# Shaping a nanobody against an NTF2 family protein

The target is a nuclear transport factor 2 (NTF2) family protein from Mesorhizobium, or possibly one domain of it. The site considered here spans a helical stretch, a short loop and several neighbouring strands.

Target sequence: MDESCTWHTPGKSPIAGDYEGREATFGQFGRYGGETNGTFRADLLHVMASEDGRVVGVHRNTGERNGKRLDVLCCIVFDIKNGKVIDGREHFYDLYAWDAFWA

Starting nanobody: DVQLVESGGGLVQAGGSLRLSCAASGFTSDNYYKYWGRQAPGKGREWVSGISYSGKYKAYASSVKGRFTISRDNAKNTLYLQMNNLKPEDTALYYCVKLRMSIFGGVISFPFFAYWGQGTQVTVSS

Predicted structure:
Amino acid sequence: MDESCTWHTPGKSPIAGDYEGREATFGQFGRYGGETNGTFRADLLHVMASEDGRVVGVHRNTGERNGKRLDVLCCIVFDIKNGKVIDGREHFYDLYAWDAFWA
Amino acid sequence: DVQLVESGGGLVQAGGSLRLSCAASGFTSDNYYKYWGRQAPGKGREWVSGISYSGKYKAYASSVKGRFTISRDNAKNTLYLQMNNLKPEDTALYYCVKLRMSIFGGVISFPFFAYWGQGTQVTVSS
């Protein structure tokens, strides 16, 4: 991850937002792990790249929080420069389920 | 090698306050997210509150929101939990956790690796 990387989580939940810098981005990822008591998983299913080098990862996101269970697919569009992620944008197949899980 | 040491627990009457501390020792490069968890007798572990490195992103379980305040002092590598208006149901072993991230091939992949403290007992009498 680049030091000045950015991360974008969609939706209307408390965790949604634009995270600027590596510290904020990794803080967001830590929040996923912490608020789910270590149960959050993002299992990589597919990696796709365009001819001009854009990368998309498809992940299955699972976890448990506050008596709720998460099981959604997520496409993350990455911008990569010099072998480092400089931007990541999450796109959930079911954003309503994602928002409800983090409410 | 990282060790997490909690302190500040004890016996307190309902309505009282305690301040928990979690001091980290040893070298660490992954200070991005820490959290407090608790485990009441006969129950599973419960996430209580988490904080990002800068403190910009804080979150609380609904059962403690408004009563507990998380903070950190990065110069001292210390995490704090101020607990006010304590209730008997807050009785638990409180522990701090430091998460490590994994990234594979430029794509973020979990699970997390976690470092855990031994915990400090908080007992709230009615």

Residues are numbered sequentially along each chain, without an antibody numbering scheme. All structures and effects on binding are computed predictions, not measurements. Each mutant is made from and compared with the parent, the best design so far. The first parent is the starting nanobody, which the model cannot place reliably on the target.

## Y33K and Y53I

What happens when the binder's Y33 in CDR1 becomes lysine and Y53 in CDR2 becomes isoleucine? Neither tyrosine has a dependable contact yet. The pair is predicted to be harmful and is dropped. Placement remains uncertain, so contacts cannot explain why.

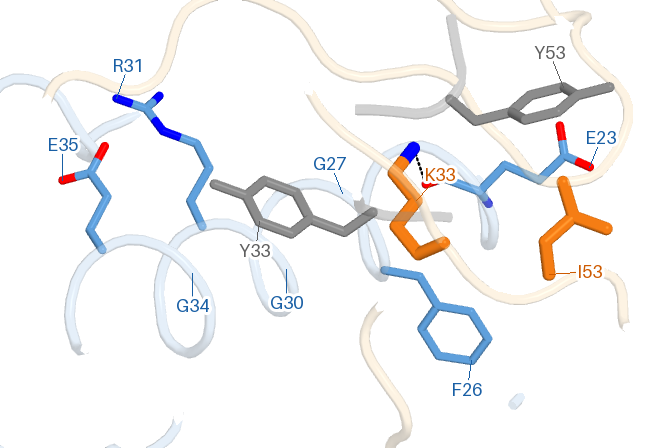
Y33K and Y53I near target E23, F26, G30 and R31, with old side chains gray, new ones orange and target residues blue. In every panel, a dashed line is a polar contact in that particular model; the text counts only contacts that most of the models share.

## Y33P

How does proline fare in place of the binder's Y33, which still has no known partner? This mutant is less likely to bind, by the model, and the parent stays. No clear pose emerges. Proline removes the aromatic ring and restricts the backbone, and either could matter.

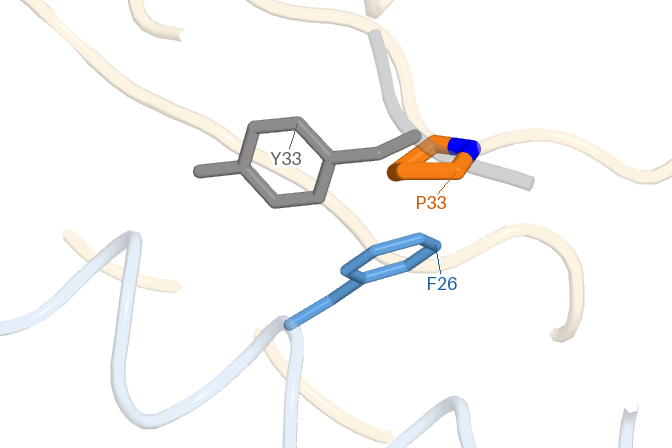
Y33P near target F26, with the old binder laid onto the new pose.

## I108F and F110W

What do larger side chains do at the binder's I108 and F110, two CDR3 residues without established contacts? The predicted effect is about neutral, and neither change is kept. The mutant's position on the target is still unresolved.

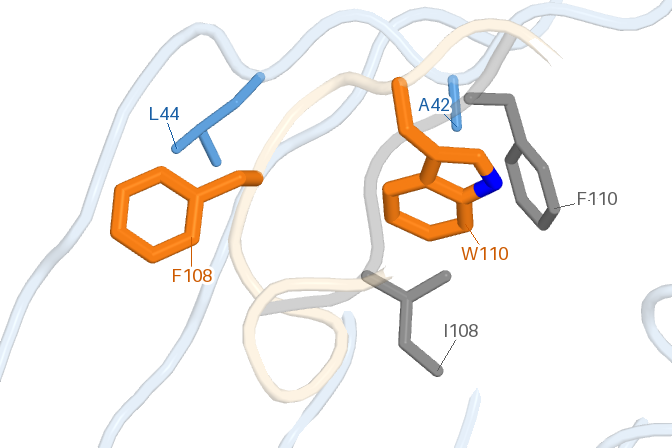
I108F and F110W near target A42 and L44, with the old binder laid onto the new pose.

## Y33K and Y35S

What if the binder's Y33 becomes lysine while nearby Y35 becomes serine? With no settled pose, neither has contacts to compare. The changes are expected to hurt and are discarded. Placement stays uncertain, and the cost cannot be assigned to either one.

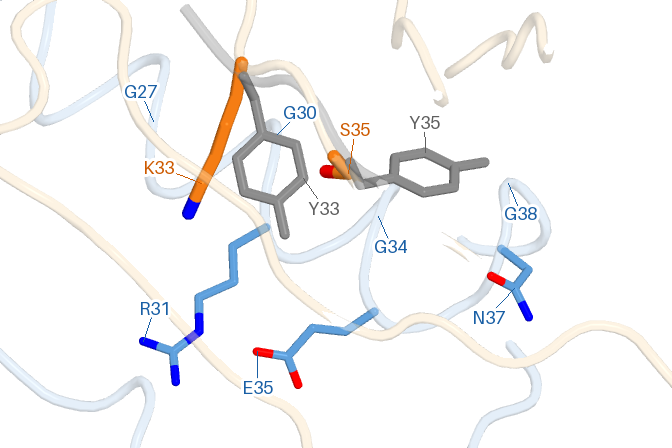
Y33K and Y35S near target G30, R31, G34 and N37.

## P111R

What does arginine do in place of the binder's P111, a CDR3 residue with no defined contact? The modelled interaction gets stronger, and this mutant becomes the parent.

The nanobody now has a credible pose. Its R111 forms a salt bridge with target D43 and lies against target R41, despite their shared positive charge. The attraction to D43 may offset that repulsion, and removing proline may also free CDR3 to fit the surface.

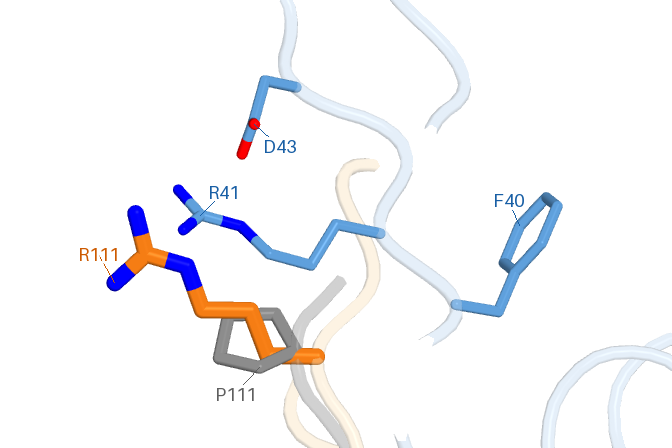
P111R beside target F40, R41 and D43.

## Y33V and Y53F

How does the new parent respond to Y33V with Y53F? Its Y33 rests on target G30, while Y53 only grazes target E23. The predicted effect is negative, so both changes are left behind. The pose becomes unreliable again, perhaps because valine cannot cover the helix as a tyrosine ring does, though this pair cannot isolate the cause.

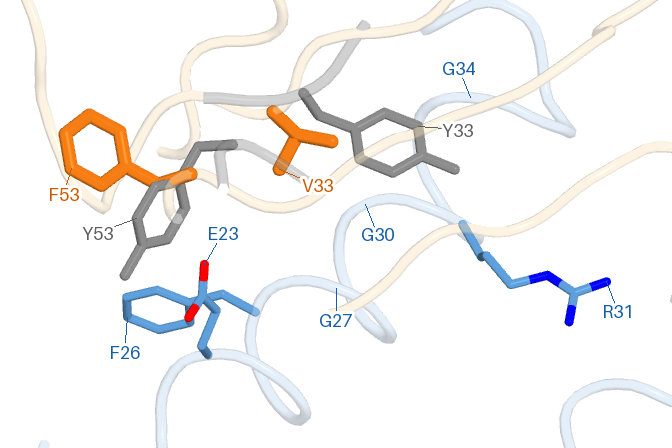
Y33V and Y53F near target E23, F26, G27 and G30.

## Y33K and G55K

What about lysines at both Y33, which lies on target G30, and the binder's G55, which brushes target E23 from CDR2? The modelled interaction gets weaker, and the parent stands. The model no longer settles on a placement, so there is no evidence that either lysine finds an acidic partner.

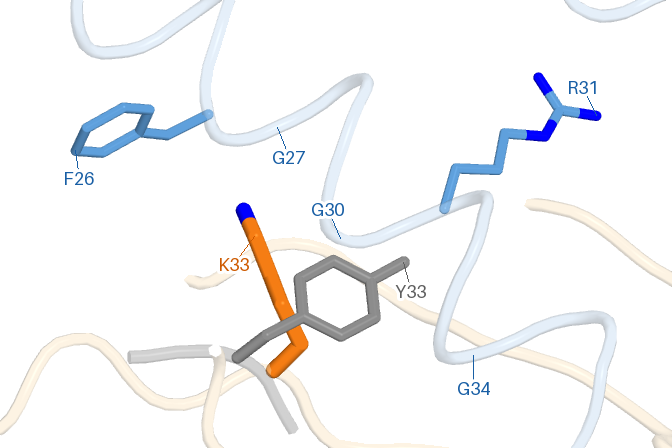
Y33K near target F26, G27, G30, R31 and G34.

## Y33A

What follows from trimming the binder's Y33, which covers target G30, to alanine? The change is predicted to be harmful and is not kept. The defined pose disappears. Glycine has no side chain, so it leaves an exposed stretch of helix that a ring can lie on but a methyl group probably cannot fill.

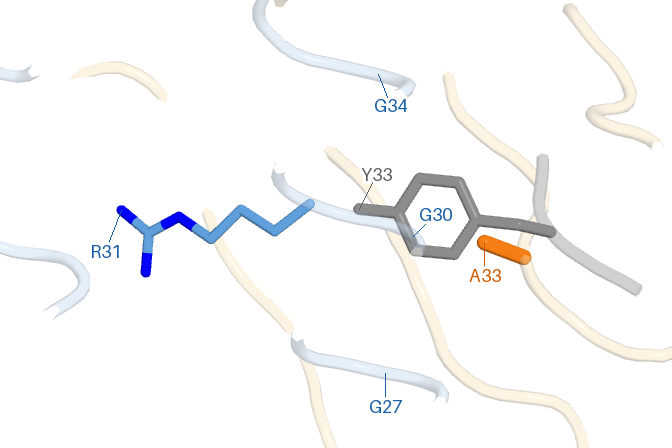
Y33A near target G27, G30, R31 and G34.

## Y33I

How does isoleucine compare with the binder's Y33 against target G30? By the model, this mutant is less likely to bind, and tyrosine stays. Again there is no dependable pose, suggesting that a branched hydrophobic side chain is a poor substitute for a flat ring.

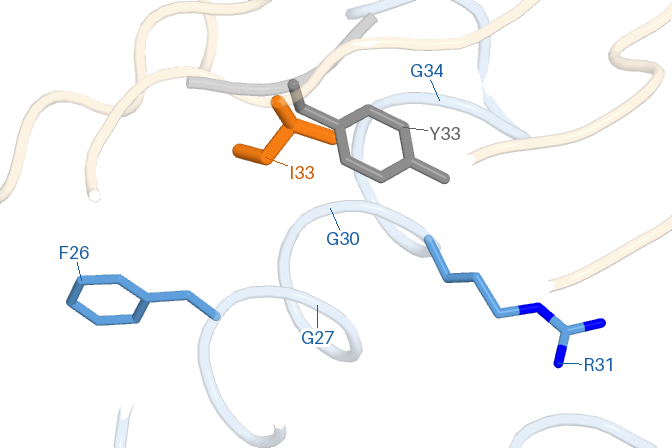
Y33I near target F26, G27, G30, R31 and G34.

## Y53F

What does removing only the hydroxyl of the binder's Y53 do, given its light touch on target E23? The change is predicted to be harmless but brings no clear gain, so it is not adopted.

F53 has no consistent target contact, while the binder's I103 now meets target F26. The hydroxyl appears dispensable, which points to Y33V as the likelier cause of the earlier pair's predicted loss.

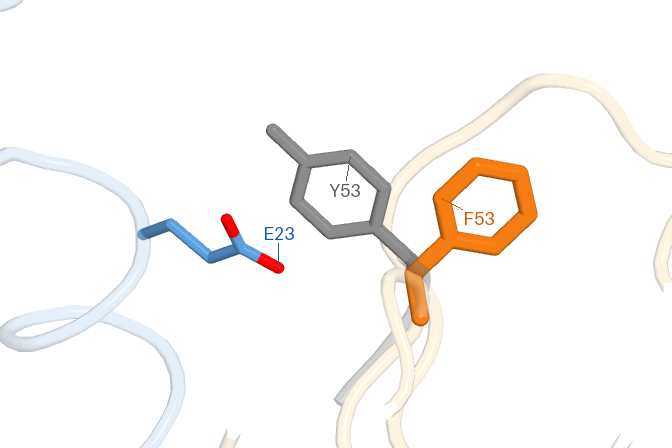
Y53F beside target E23.

## Y33L

What happens when leucine replaces the binder's Y33 over target G30? It is expected to hurt, and the parent is retained. The model again fails to place the nanobody reliably. Together with the other substitutions here, this suggests that the position needs tyrosine's broad ring, or perhaps its hydroxyl, beyond simple hydrophobicity.

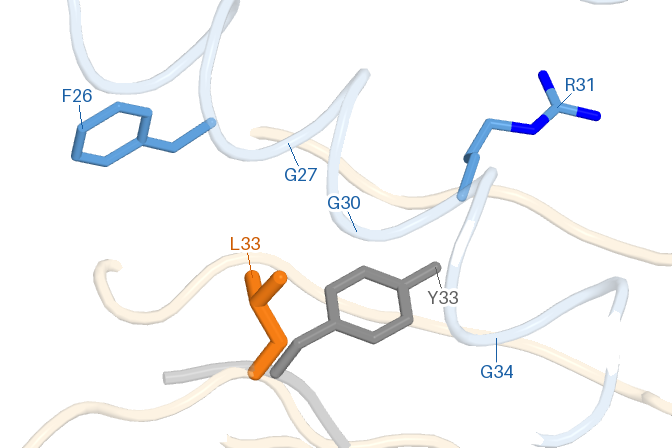
Y33L near target F26, G27, G30, R31 and G34.

## I108T

What does a smaller, polar threonine do at the binder's I108, whose backbone hydrogen-bonds to target H59? Predicted binding hardly moves, and isoleucine stays. T108 rests against target F78 but lacks the bond to H59, so one contact may roughly compensate for the other.

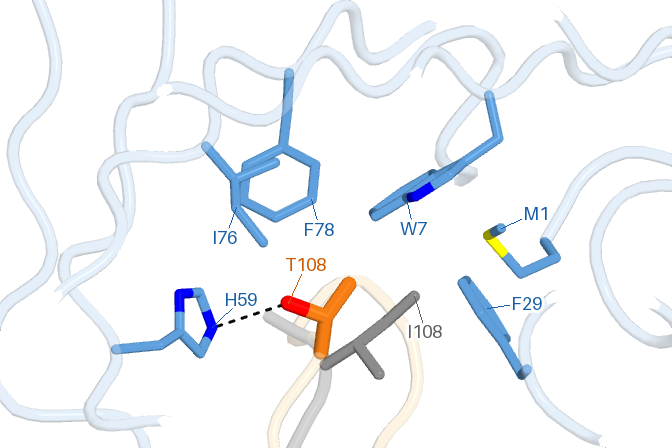
I108T among target W7, F29, H59, I76 and F78.

## Y35T

How does threonine fare at the binder's Y35, which sits against target G34? The predicted effect is close to neutral, and the change is set aside. T35 only skims G34, while the binder's F110 gains contact with the target's Y32. That gain may offset the loss, or this ring may simply matter less than Y33.

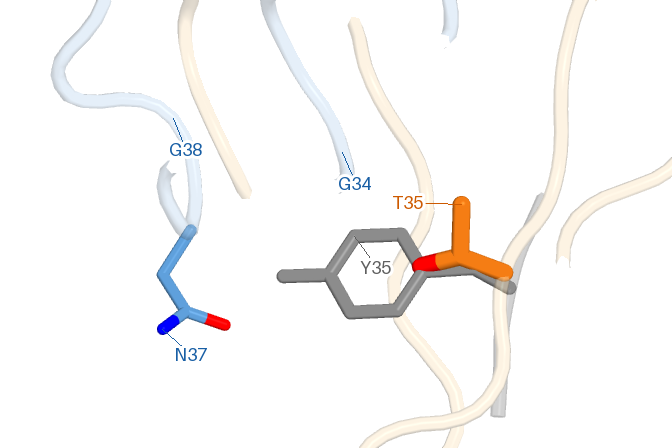
Y35T near target G34, N37 and G38.

## D30S

What comes of replacing the binder's D30, a CDR1 residue with no lasting target contact, with serine? The modelled interaction stays about as strong, so the parent is unchanged. S30 also makes no regular contact, which probably explains the indifference. Elsewhere, the binder's S109 comes to rest on target L44 without evident benefit.

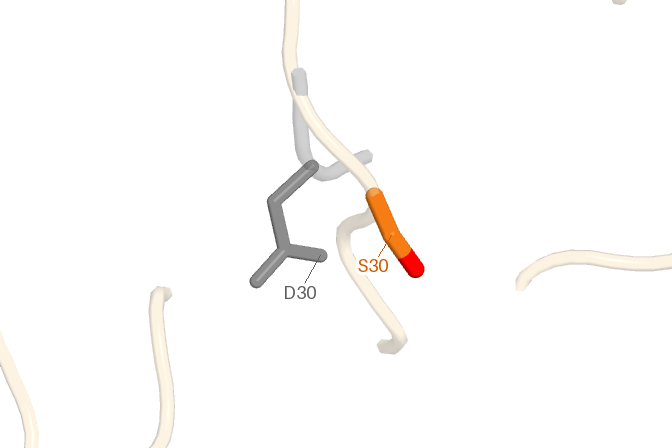
D30S, with no target residue close enough to be drawn.

## V107I and I108F

What happens when the binder's V107 and I108 both grow? V107 lies against target L44 and V47, and I108 makes its backbone hydrogen bond to target H59. The pair is predicted to be helpful, and both changes enter the parent.

I107 keeps L44, trades V47 for target F78 and adds a backbone bond to H59. F108 retains its own bond to H59 and nestles among target W7, F29, H59 and F78, while the binder's F110 loses touch with F29. Better filling of this aromatic pocket is a plausible reason, but neither change is tested alone. I108F brought no predicted gain alongside F110W, before there was a settled pose, so context may matter.

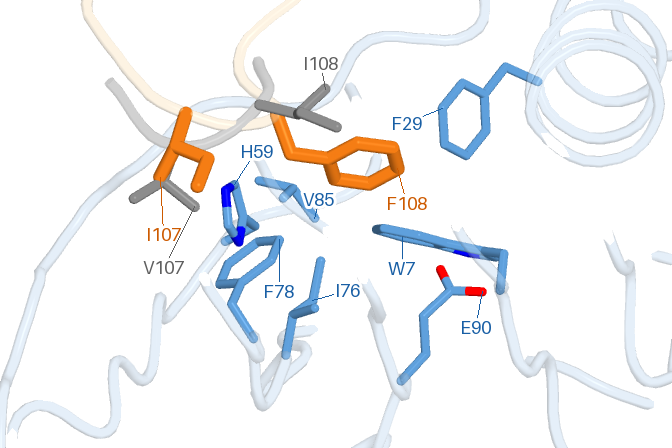
V107I and I108F among target W7, F29, H59, F78 and V85.

## S54G

What does glycine do at the binder's S54 in CDR2, where both side chain and backbone hydrogen-bond to target E23? The mutant is more likely to bind, by the model, and replaces the parent.

G54 gives up the side-chain bond but keeps the backbone one, and the backbones of the binder's G55 and K56 now bond to E23 too. The binder's Y33 gains contact with target R31, while its F112 leaves target F29. Glycine's flexibility probably lets the turn wrap around the acidic side chain of E23.

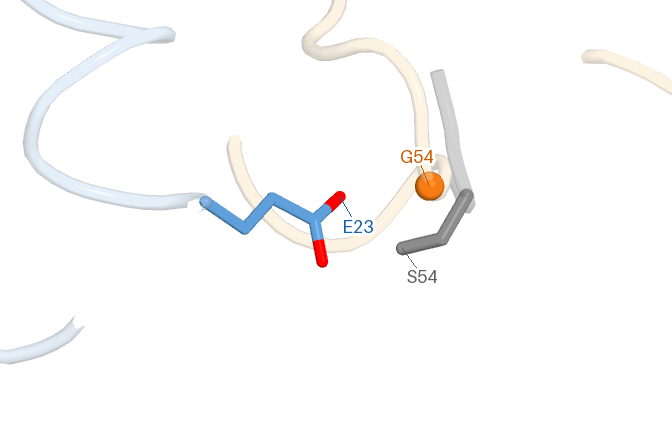
S54G beside target E23.

## The resulting design

The best design carries S54G, V107I, I108F and P111R. It is predicted to be far more likely to bind than the start, although its modelled interface is only moderately certain.

Final nanobody: DVQLVESGGGLVQAGGSLRLSCAASGFTSDNYYKYWGRQAPGKGREWVSGISYGGKYKAYASSVKGRFTISRDNAKNTLYLQMNNLKPEDTALYYCVKLRMSIFGGIFSFRFFAYWGQGTQVTVSS

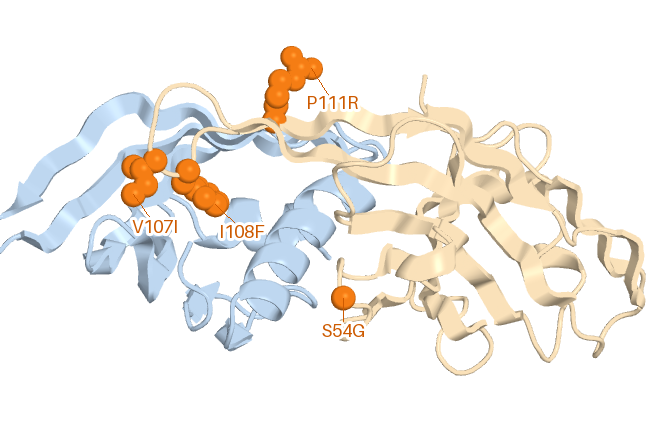
The whole final complex, with the target pale blue, the binder pale orange and side chains that differ from the start as orange spheres.

## What this target wants from a binder

Along the target's helical face, the predictions favor tyrosine at binder position 33, lying over target G27, G30 and R31. Every replacement tried there, alone or paired, is expected to hurt, so avoid small, aliphatic or charged substitutes; other aromatics are untested. Around target E23, they favor a compact CDR2 turn with glycine at 54, where backbone groups and the binder's S52 supply hydrogen bonds.

On the strands, the model favors hydrophobic bulk from CDR3. The binder's I107 meets target L44, F78 and V85, and F108 fills the pocket lined by target W7, F29, A42, H59, I76 and F78. Both bond to H59 through their backbones. The binder's F110 and F112 rest on target F40, with F110 also pairing its backbone with that of target A42.

At binder position 111, arginine is favored over proline. It still lies against target R41 in the final model, but the salt bridge to D43 is no longer seen, so charge pairing may not be its main contribution. Binder positions 30, 35 and 53 tolerate the single changes tried, with no predicted gain.